# A nanobody against a Rhodobacterales fibronectin-binding protein

The target was a fibronectin-binding protein from Rhodobacterales, or possibly one domain of it, and the binder was a nanobody of 125 residues.

Target sequence: MTHPFPTRREVLGSLLAAAVFAGAAAAQSISGSYRAEGRNPDGSTYSGTVQINDNGGVVEMNWQVGAQAYAGTGTRNGDVVWVDWGDTYPVVYVRMPSGELHGTWSNGRALERLIP

Starting nanobody: QVQLVESGGGSVQAGGSLRLSCAASGSISSIKTMGWFRQAPGKEREGVAALGTRSGNTYYADSVKGRFTVSLDNAKNTVYLQMNSLKPEDTALYYCAAWGEILMGEVFSGKPDYWGQGTQVTVSA

Here is the predicted structure of the unmutated complex.
């Protein structure tokens, strides 16, 4: 008994389904409250909260870490979020399937995970 | 490298004010945070105030909140410490400091990369 090879339509259908899911993910808002967990460039850790307002991919972020507040503005393009928070380098996150945002700042020397 | 030069120290009566200045020169593009520490006789050096050079975010020790203000003149690469309502316990050698990194949360626990020579502040009862 031989296994049938996938037809051109089956392959095309899979690509179309992937494109539809990718398009839906690109439109999904990331607005909400997040717990932040991070690592500084020197290896020390921090925790805090972040409020995200995502209006059609225009992003505003407000962090609270200890007694300190930080603010940033940026953009989301699909699952990638780029935020100018006042440093030379932005913070950049990738949206994970879990809904978490995993990111780096300080030109890759620091990390931050945002947990809904 | 970075050089930090403080000025503005001196003597003042309790309740008075002083403004310290710290001019930065050299490889200043590498500086992410600037601020002030102080060391009183017989005590360990402690953080006083700091700010991010691009963000403008400020950080203060609890003992100086509401009395001291840190600010930056980017055009002059100069950080200031405005000290109001001075108390005798503010008497110390005040150091300018700079960090090449941003540290979230407890900024003063991070080790500065550059230090100034210090300027004396003396507050008489």
């Amino acid at each position: 008994m031989t296994h049938p090879f996938p037809t051109r339509r089956e392959v095309l259908g899979s690509l179309l389904a992937a494109a539809v899911f990718a398009g839906a993910a690109a439109a999904q808002s990331i607005s909400g409250s997040y717990r932040a967990e991070g690592r500084n460039p020197d290896g020390s850790t921090y925790s805090g909260t972040v409020q995200i307002n995502d209006n059609g991919g225009v992003v505003e972020m407000n962090w609270q870490v200890g007694a300190q507040a930080y603010a940033g503005t940026g953009t989301r393009n699909g699952d990638v979020v780029w935020v100018d928070w006042g440093d030379t380098y932005p913070v950049v996150y990738v949206r994970m399937p879990s809904g978490e945002l995993h990111g780096t700042w300080s030109n890759g020397r620091a990390l931050e995970r945002l947990i809904p | 490298q970075v050089q930090l030069v403080e000025s503005g120290g001196g003597s003042v009566q309790a309740g008075g004010s002083l403004r310290l200045s710290c001019a930065a020169s050299g490889s200043i593009s590498s500086i992410k945070t600037m601020g002030w520490f102080r060391q009183a006789p017989g005590k360990e050096r402690e953080g006083v105030a700091a700010l991010g050079t691009r963000s403008g975010n400020t950080y203060y020790a609890d003992s100086v909140k509401g009395r001291f203000t840190v600010s930056l003149d980017n055009a002059k690469n100069t950080v200031y410490l405005q000290m109001n309502s001075l108390k005798p316990e503010d008497t110390a050698l005040y150091y300018c400091a700079a960090w090449g990194e941003i540290l979230m949360g407890e900024v003063f626990s991070g080790k500065p990369d550059y230090w100034g020579q210090g300027t004396q502040v003396t507050v008489s009862a």

The site spanned target strands bearing Asn40, Tyr46, Gln68, Tyr70, Trp105 and Arg109, and loops bearing Pro41, Asp42, Trp85 and Asp87. Numbering here is sequential along each chain and follows no antibody scheme.

Every complex was modelled, so structures and binding outcomes alike were predictions rather than measurements. Each step mutated the working design, the best found up to that point.

## Step 1. Leu103 to Tyr and Met104 to Pro

Together, Leu103 to Tyr and Met104 to Pro, both in CDR3, made the nanobody a far worse predicted binder. Leu103 had rested against target Asn40 and Asp42. Met104 had lain among target Tyr46, Tyr70, Trp85 and Trp105, its backbone hydrogen-bonded to Asn40.

The variant could not be placed reliably and was discarded. Proline restricts the backbone and lacks an amide hydrogen, which may have disturbed the loop, but neither mutation was tested alone.

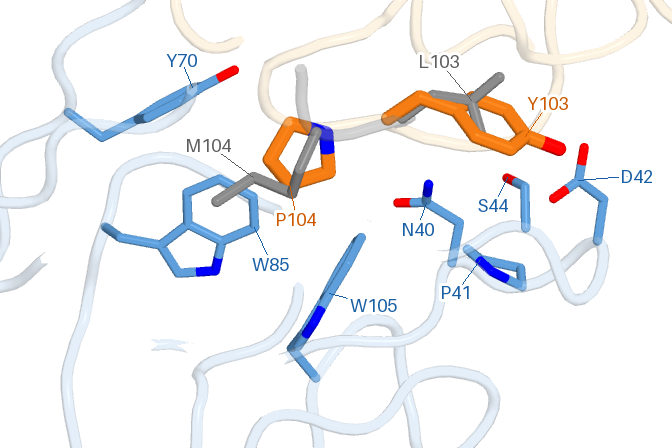
Binder Leu103 to Tyr and Met104 to Pro, with old side chains gray, new ones orange, and target residues including Asn40, Asp42 and Trp85 blue. Only one of the repeated predictions is pictured each time, with dashes for its possible hydrogen bonds; only those that persist from model to model count as bonds in the text.

## Step 2. Met104 to Phe

Once Met104 was changed to Phe, the binder was predicted to grip about as tightly as the working design. Phenylalanine preserved the backbone bond and aromatic contacts and also reached target Val65. The aromatic cluster apparently accepted a larger hydrophobic group without rewarding it, and methionine stayed.

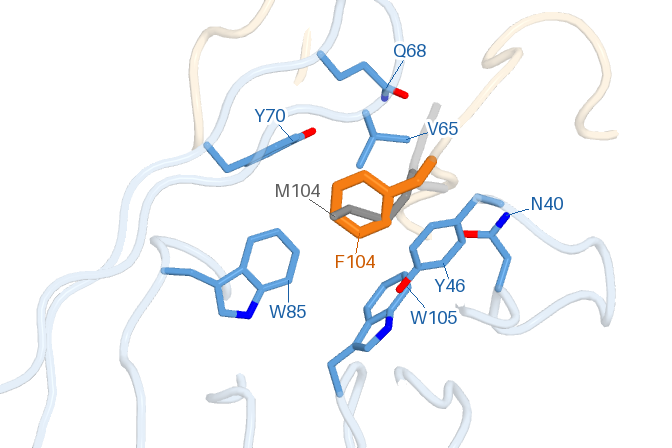
Binder Met104 to Phe among target Tyr46, Val65, Tyr70, Trp85 and Trp105.

## Step 3. Leu103 to Trp

In this binder, Leu103 to Trp did not appreciably alter predicted binding. Tryptophan lay against target Asn40 and Asp42, as leucine had, and added a backbone hydrogen bond to Tyr70. Other contacts appeared, while binder Ile102 lost touch with target Trp105. The extra bulk brought no net advantage and was not kept.

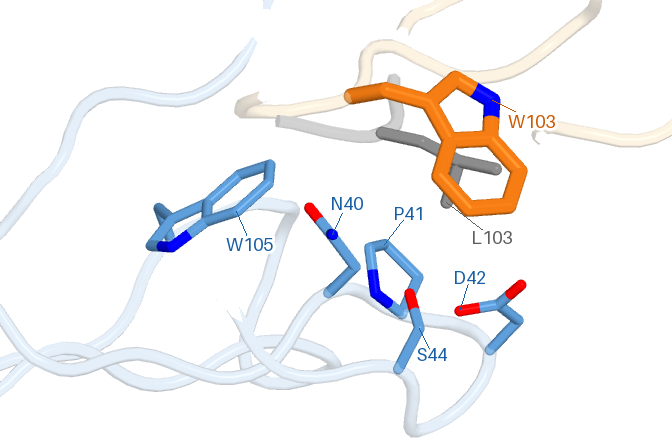
Binder Leu103 to Trp beside target Asn40, Pro41 and Asp42.

## Step 4. Glu101 to Asp

For this binder, Glu101 to Asp in CDR3 helped predicted binding. Glutamate had touched target Pro41, hydrogen-bonded to Ser106 and formed a salt bridge with Arg109. Aspartate gave up the Ser106 bond but held the rest. Elsewhere, binder Ser55 met target Tyr70, and binder Ile102 left target Trp105.

Being shorter, aspartate may have made the same salt bridge at less cost in flexibility, although the contacts did not establish this. Asp101 entered the working design.

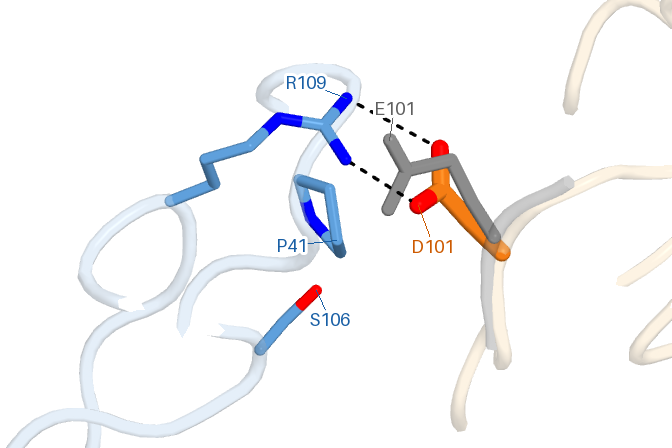
Binder Glu101 to Asp with target Pro41, Ser106 and Arg109.

## Step 5. Thr33 to Met and Met104 to Leu

With Thr33 to Met and Met104 to Leu, the computed affinity rose. Position 33, in CDR1, had no persistent target contact before or after. Leu104 retained the aromatic contacts and the backbone bond to target Asn40. Among other shifts, target Gln68 exchanged a backbone partner, binder Gly105, for Thr58.

Leucine may have filled the cluster with a less flexible side chain, or Met33 may have acted indirectly. Their effects were not separated, and both were carried forward.

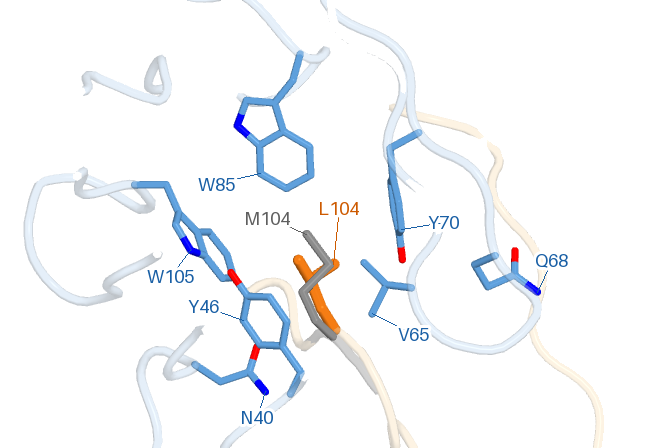
Binder Met104 to Leu among target Asn40, Tyr46, Tyr70, Trp85 and Trp105.

## Step 6. Leu104 to Ser

Leu104 to Ser made the nanobody bind far worse in the prediction, and it was rejected. Leucine's contacts with the target's aromatic rings gave way to a complex with no dependable arrangement. Small, polar serine probably could not replace the hydrophobic surface buried there.

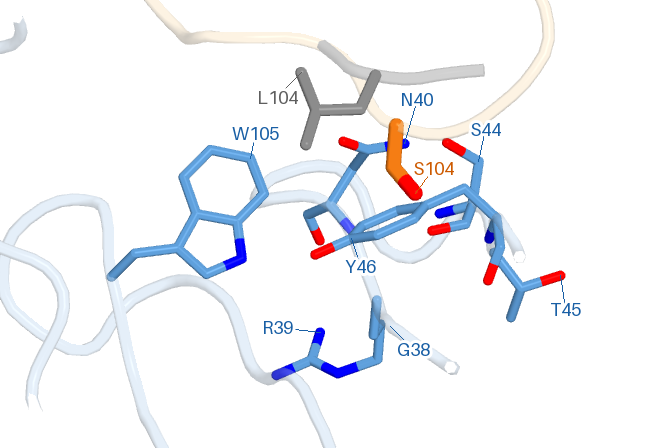
Binder Leu104 to Ser, laid onto the earlier pose, near target Asn40, Tyr46 and Trp105.

## Step 7. Leu104 to Lys and Gly105 to Asp

Once Leu104 became Lys and Gly105 became Asp, the modelled grip was far looser than that of the working design. Lysine kept leucine's contacts and added a salt bridge to target Glu112, while aspartate pressed on target Val65, which glycine had only grazed. Binder Thr58 and Tyr59, however, lost their hydrogen bonds to target Gln68 and Tyr70.

Stripping water from charged groups in nonpolar surroundings may have cost more than the salt bridge returned. Either mutation could have been responsible, and both were dropped.

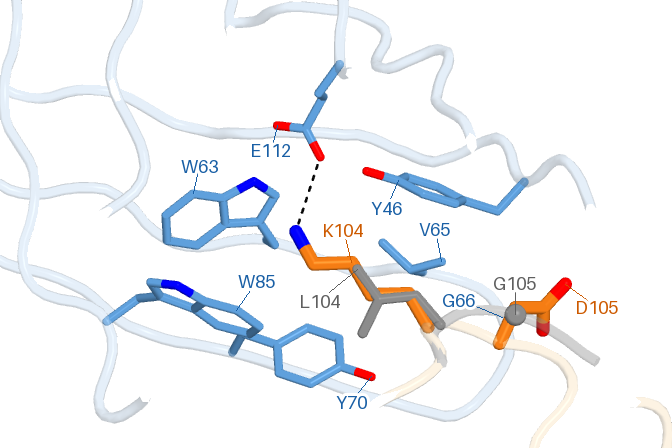
Binder Leu104 to Lys and Gly105 to Asp with target Tyr46, Val65, Trp85 and Glu112.

## Step 8. Asn57 to Asp

In this binder, Asn57 to Asp in CDR2 reduced predicted binding. Asparagine had brushed target Gln68, Ala69 and Tyr70, and aspartate brushed only Ala69 and Tyr70. Such faint contacts did not explain the loss, though an unpaired charge may have contributed. Asparagine was retained.

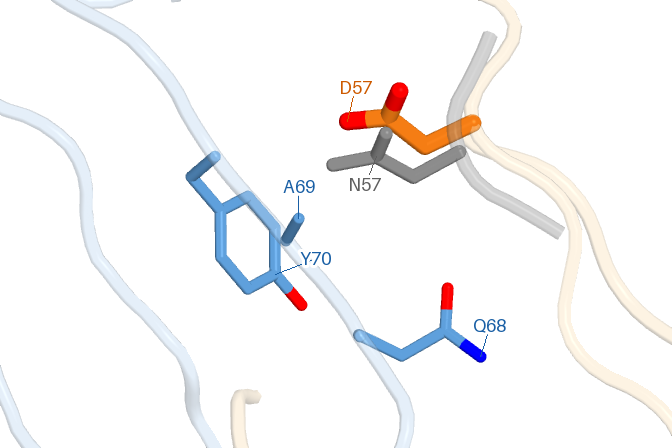
Binder Asn57 to Asp beside target Gln68, Ala69 and Tyr70.

## Step 9. Thr58 to Gly

For this binder, Thr58 to Gly in CDR2 was roughly neutral for computed binding. The hydrogen bond to target Gln68 came from the backbone and survived, suggesting that the side chain contributed little. The working design kept threonine.

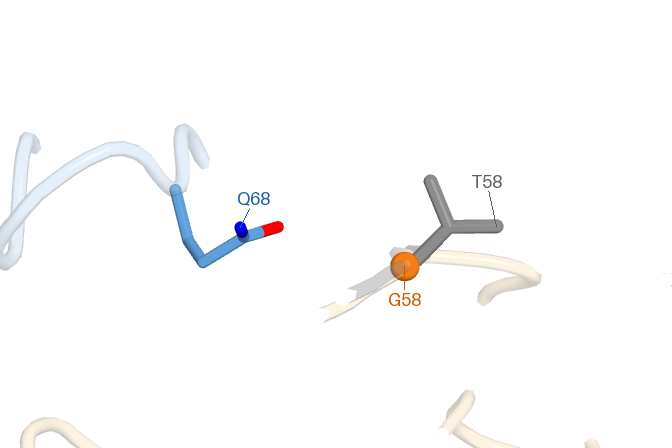
Binder Thr58 to Gly next to target Gln68.

## Step 10. Leu104 to Asn

With Leu104 to Asn, the predicted affinity fell steeply. Whereas leucine had nestled in the target's aromatic cluster, this variant found no convincing placement and was set aside. Asparagine is close to leucine in size, so the result pointed to a need for hydrophobic character beyond mere volume.

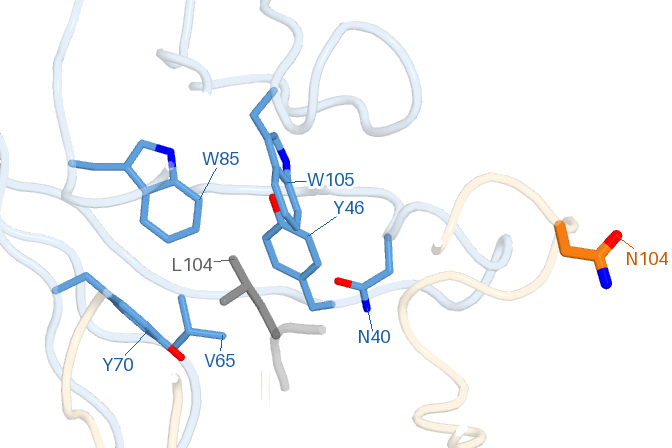
Binder Leu104 to Asn, laid onto the earlier pose, among target Tyr46, Tyr70, Trp85 and Trp105.

## Step 11. Asp101 to Thr

Asp101 to Thr made the nanobody a worse predicted binder. Threonine still touched target Pro41 but lost the salt bridge to Arg109, and the bridge between binder Lys32 and target Asp87 also vanished. Both acids tried here had paired with Arg109, so negative charge appeared to matter. Aspartate stayed.

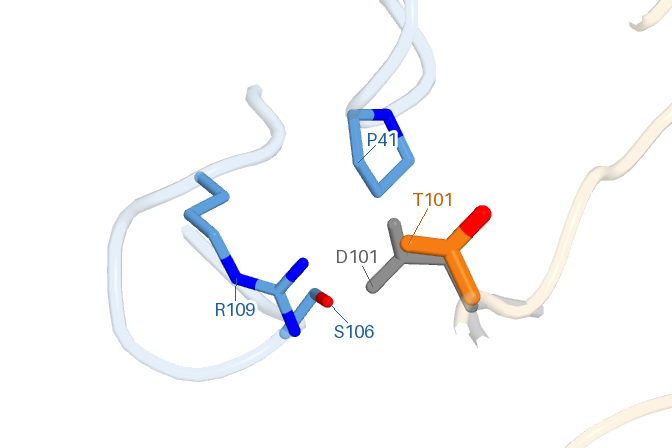
Binder Asp101 to Thr with target Pro41, Ser106 and Arg109.

## Step 12. Ile102 to Phe

Once Ile102 in CDR3 was changed to Phe, the binder was expected to hold the target more loosely. Isoleucine fitted against target Trp85, Asp87 and, in this comparison, Trp105. Phenylalanine kept only Trp85 of these and met Tyr70. A flat ring presumably suited the space less well than a compact branched chain, and it was not adopted.

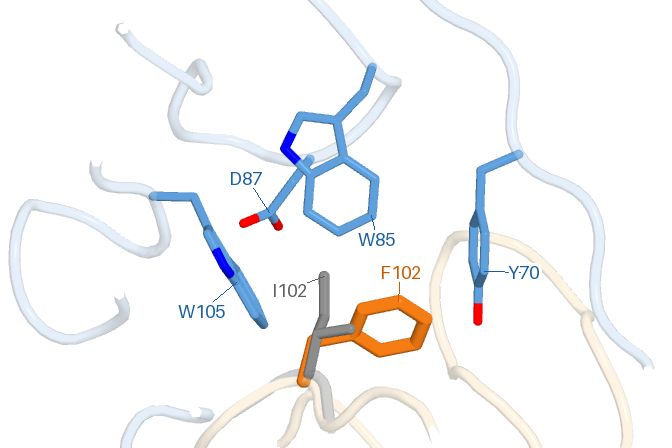
Binder Ile102 to Phe among target Tyr70, Trp85, Asp87 and Trp105.

## Step 13. Leu103 to Phe

In this binder, Leu103 to Phe left predicted binding essentially unaltered. Both residues leaned on target Asn40 and Asp42. As with tryptophan, the position seemed tolerant of size, and leucine remained.

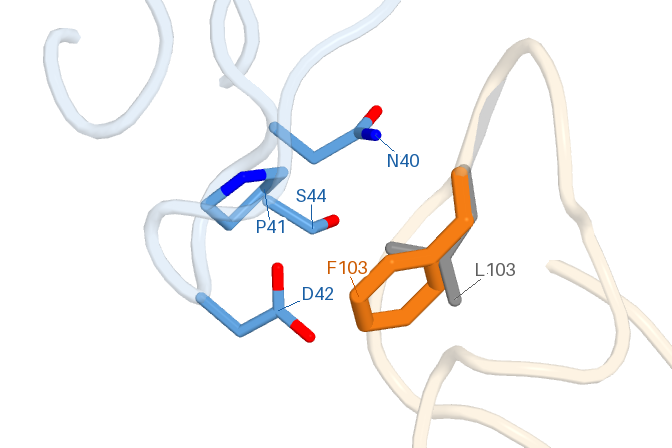
Binder Leu103 to Phe beside target Asn40, Pro41 and Asp42.

## Step 14. Leu103 to Glu

For this binder, Leu103 to Glu hindered modelled binding. Glutamate gained hydrogen bonds to target Asn40 and Ser44 but brought its charge close to Asp42, where leucine had simply rested. Binder Thr58 also lost its bond to target Gln68. Repulsion between the acids probably outweighed the new bonds, and the mutation was dropped.

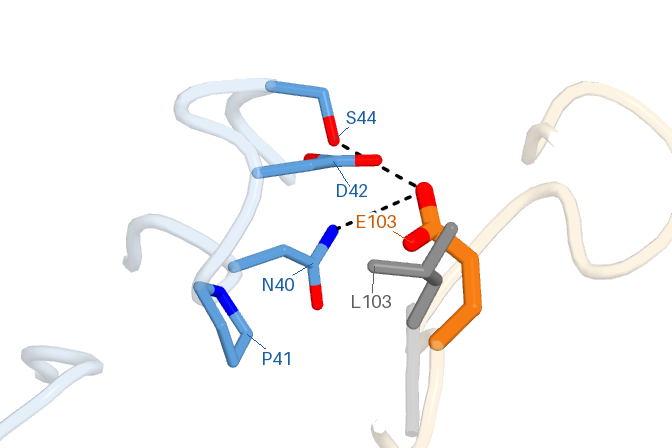
Binder Leu103 to Glu beside target Asn40, Asp42 and Ser44.

## Step 15. Lys32 to Ile

With Lys32 to Ile in CDR1, the computed affinity fell sharply. Lysine had formed a salt bridge with target Asp87 and a hydrogen bond with Thr88. An isoleucine side chain could supply neither, which plausibly explained why no trustworthy complex emerged. Lysine was kept.

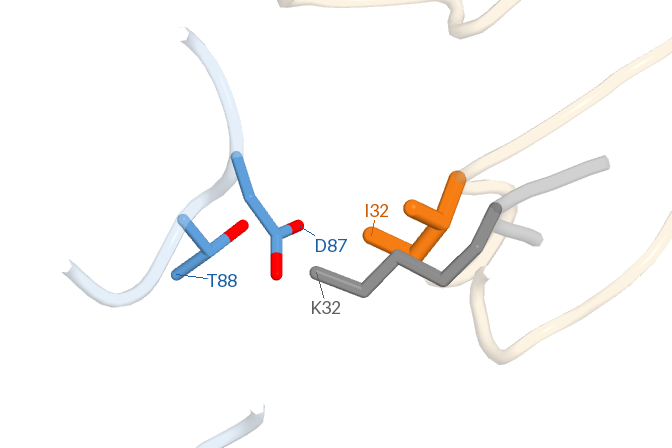
Binder Lys32 to Ile with target Asp87 and Thr88.

## Step 16. Tyr59 to Thr

Tyr59 to Thr in CDR2 made the nanobody a better predicted binder and was adopted. Tyrosine had lain against target Gln68 and hydrogen-bonded to Tyr70, whereas threonine scarcely reached Gln68.

Target Gln68 now bonded to the backbone of binder Leu103 and Gly105 instead of Thr58. Binder Ser55 regained target Tyr70, while Leu103 left target Asp42. Removing the ring may have let CDR3 settle more favorably against the target strand.

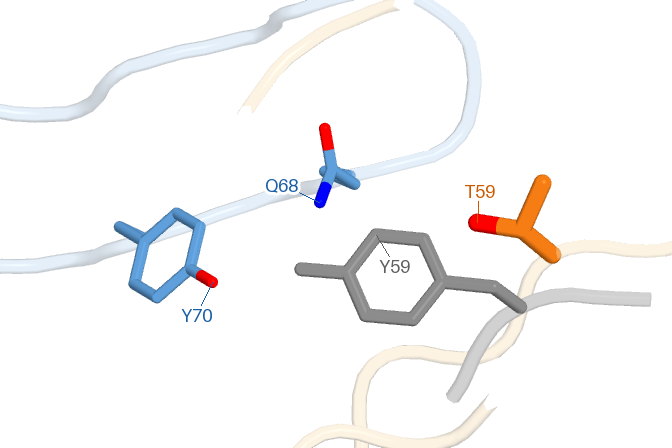
Binder Tyr59 to Thr near target Gln68 and Tyr70.

## The resulting design

The best design combined Thr33 to Met, Tyr59 to Thr, Glu101 to Asp and Met104 to Leu. It was predicted to bind far better than the starting nanobody, with moderate confidence in the modelled interface.

Final sequence: QVQLVESGGGSVQAGGSLRLSCAASGSISSIKMMGWFRQAPGKEREGVAALGTRSGNTTYADSVKGRFTVSLDNAKNTVYLQMNSLKPEDTALYYCAAWGDILLGEVFSGKPDYWGQGTQVTVSA

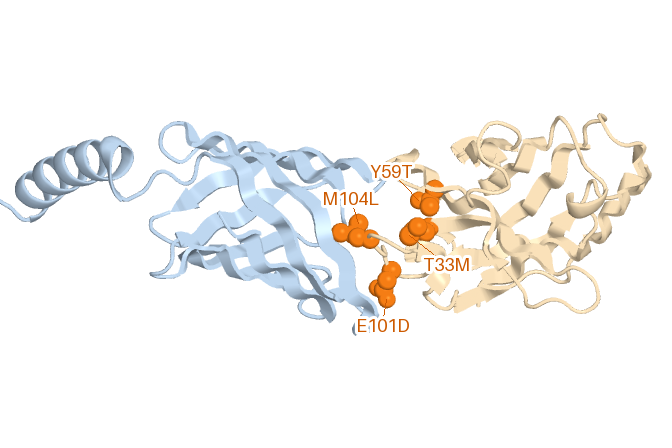
The whole final complex, with the target pale blue, the binder pale orange and side chains that differ from the start as orange spheres.

## What the target asked of a binder

The predictions favored a hydrophobic CDR3 anchor supported by salt bridges. Binder position 104 needed a sizeable nonpolar side chain against the target's aromatic cluster: leucine, methionine and phenylalanine all served. Isoleucine was preferred to phenylalanine at 102. Binder Lys32 complemented target Asp87, and an acid at 101, preferably aspartate, complemented target Arg109.

Binder position 103 accepted leucine or larger aromatics, and at 59 threonine was favored over tyrosine. The predictions argued against polar residues at 104, acids at 57 or 103, and removing the charge at 32 or 101. Added contacts alone were a poor guide to improvement, especially when they brought a charge into unsuitable surroundings.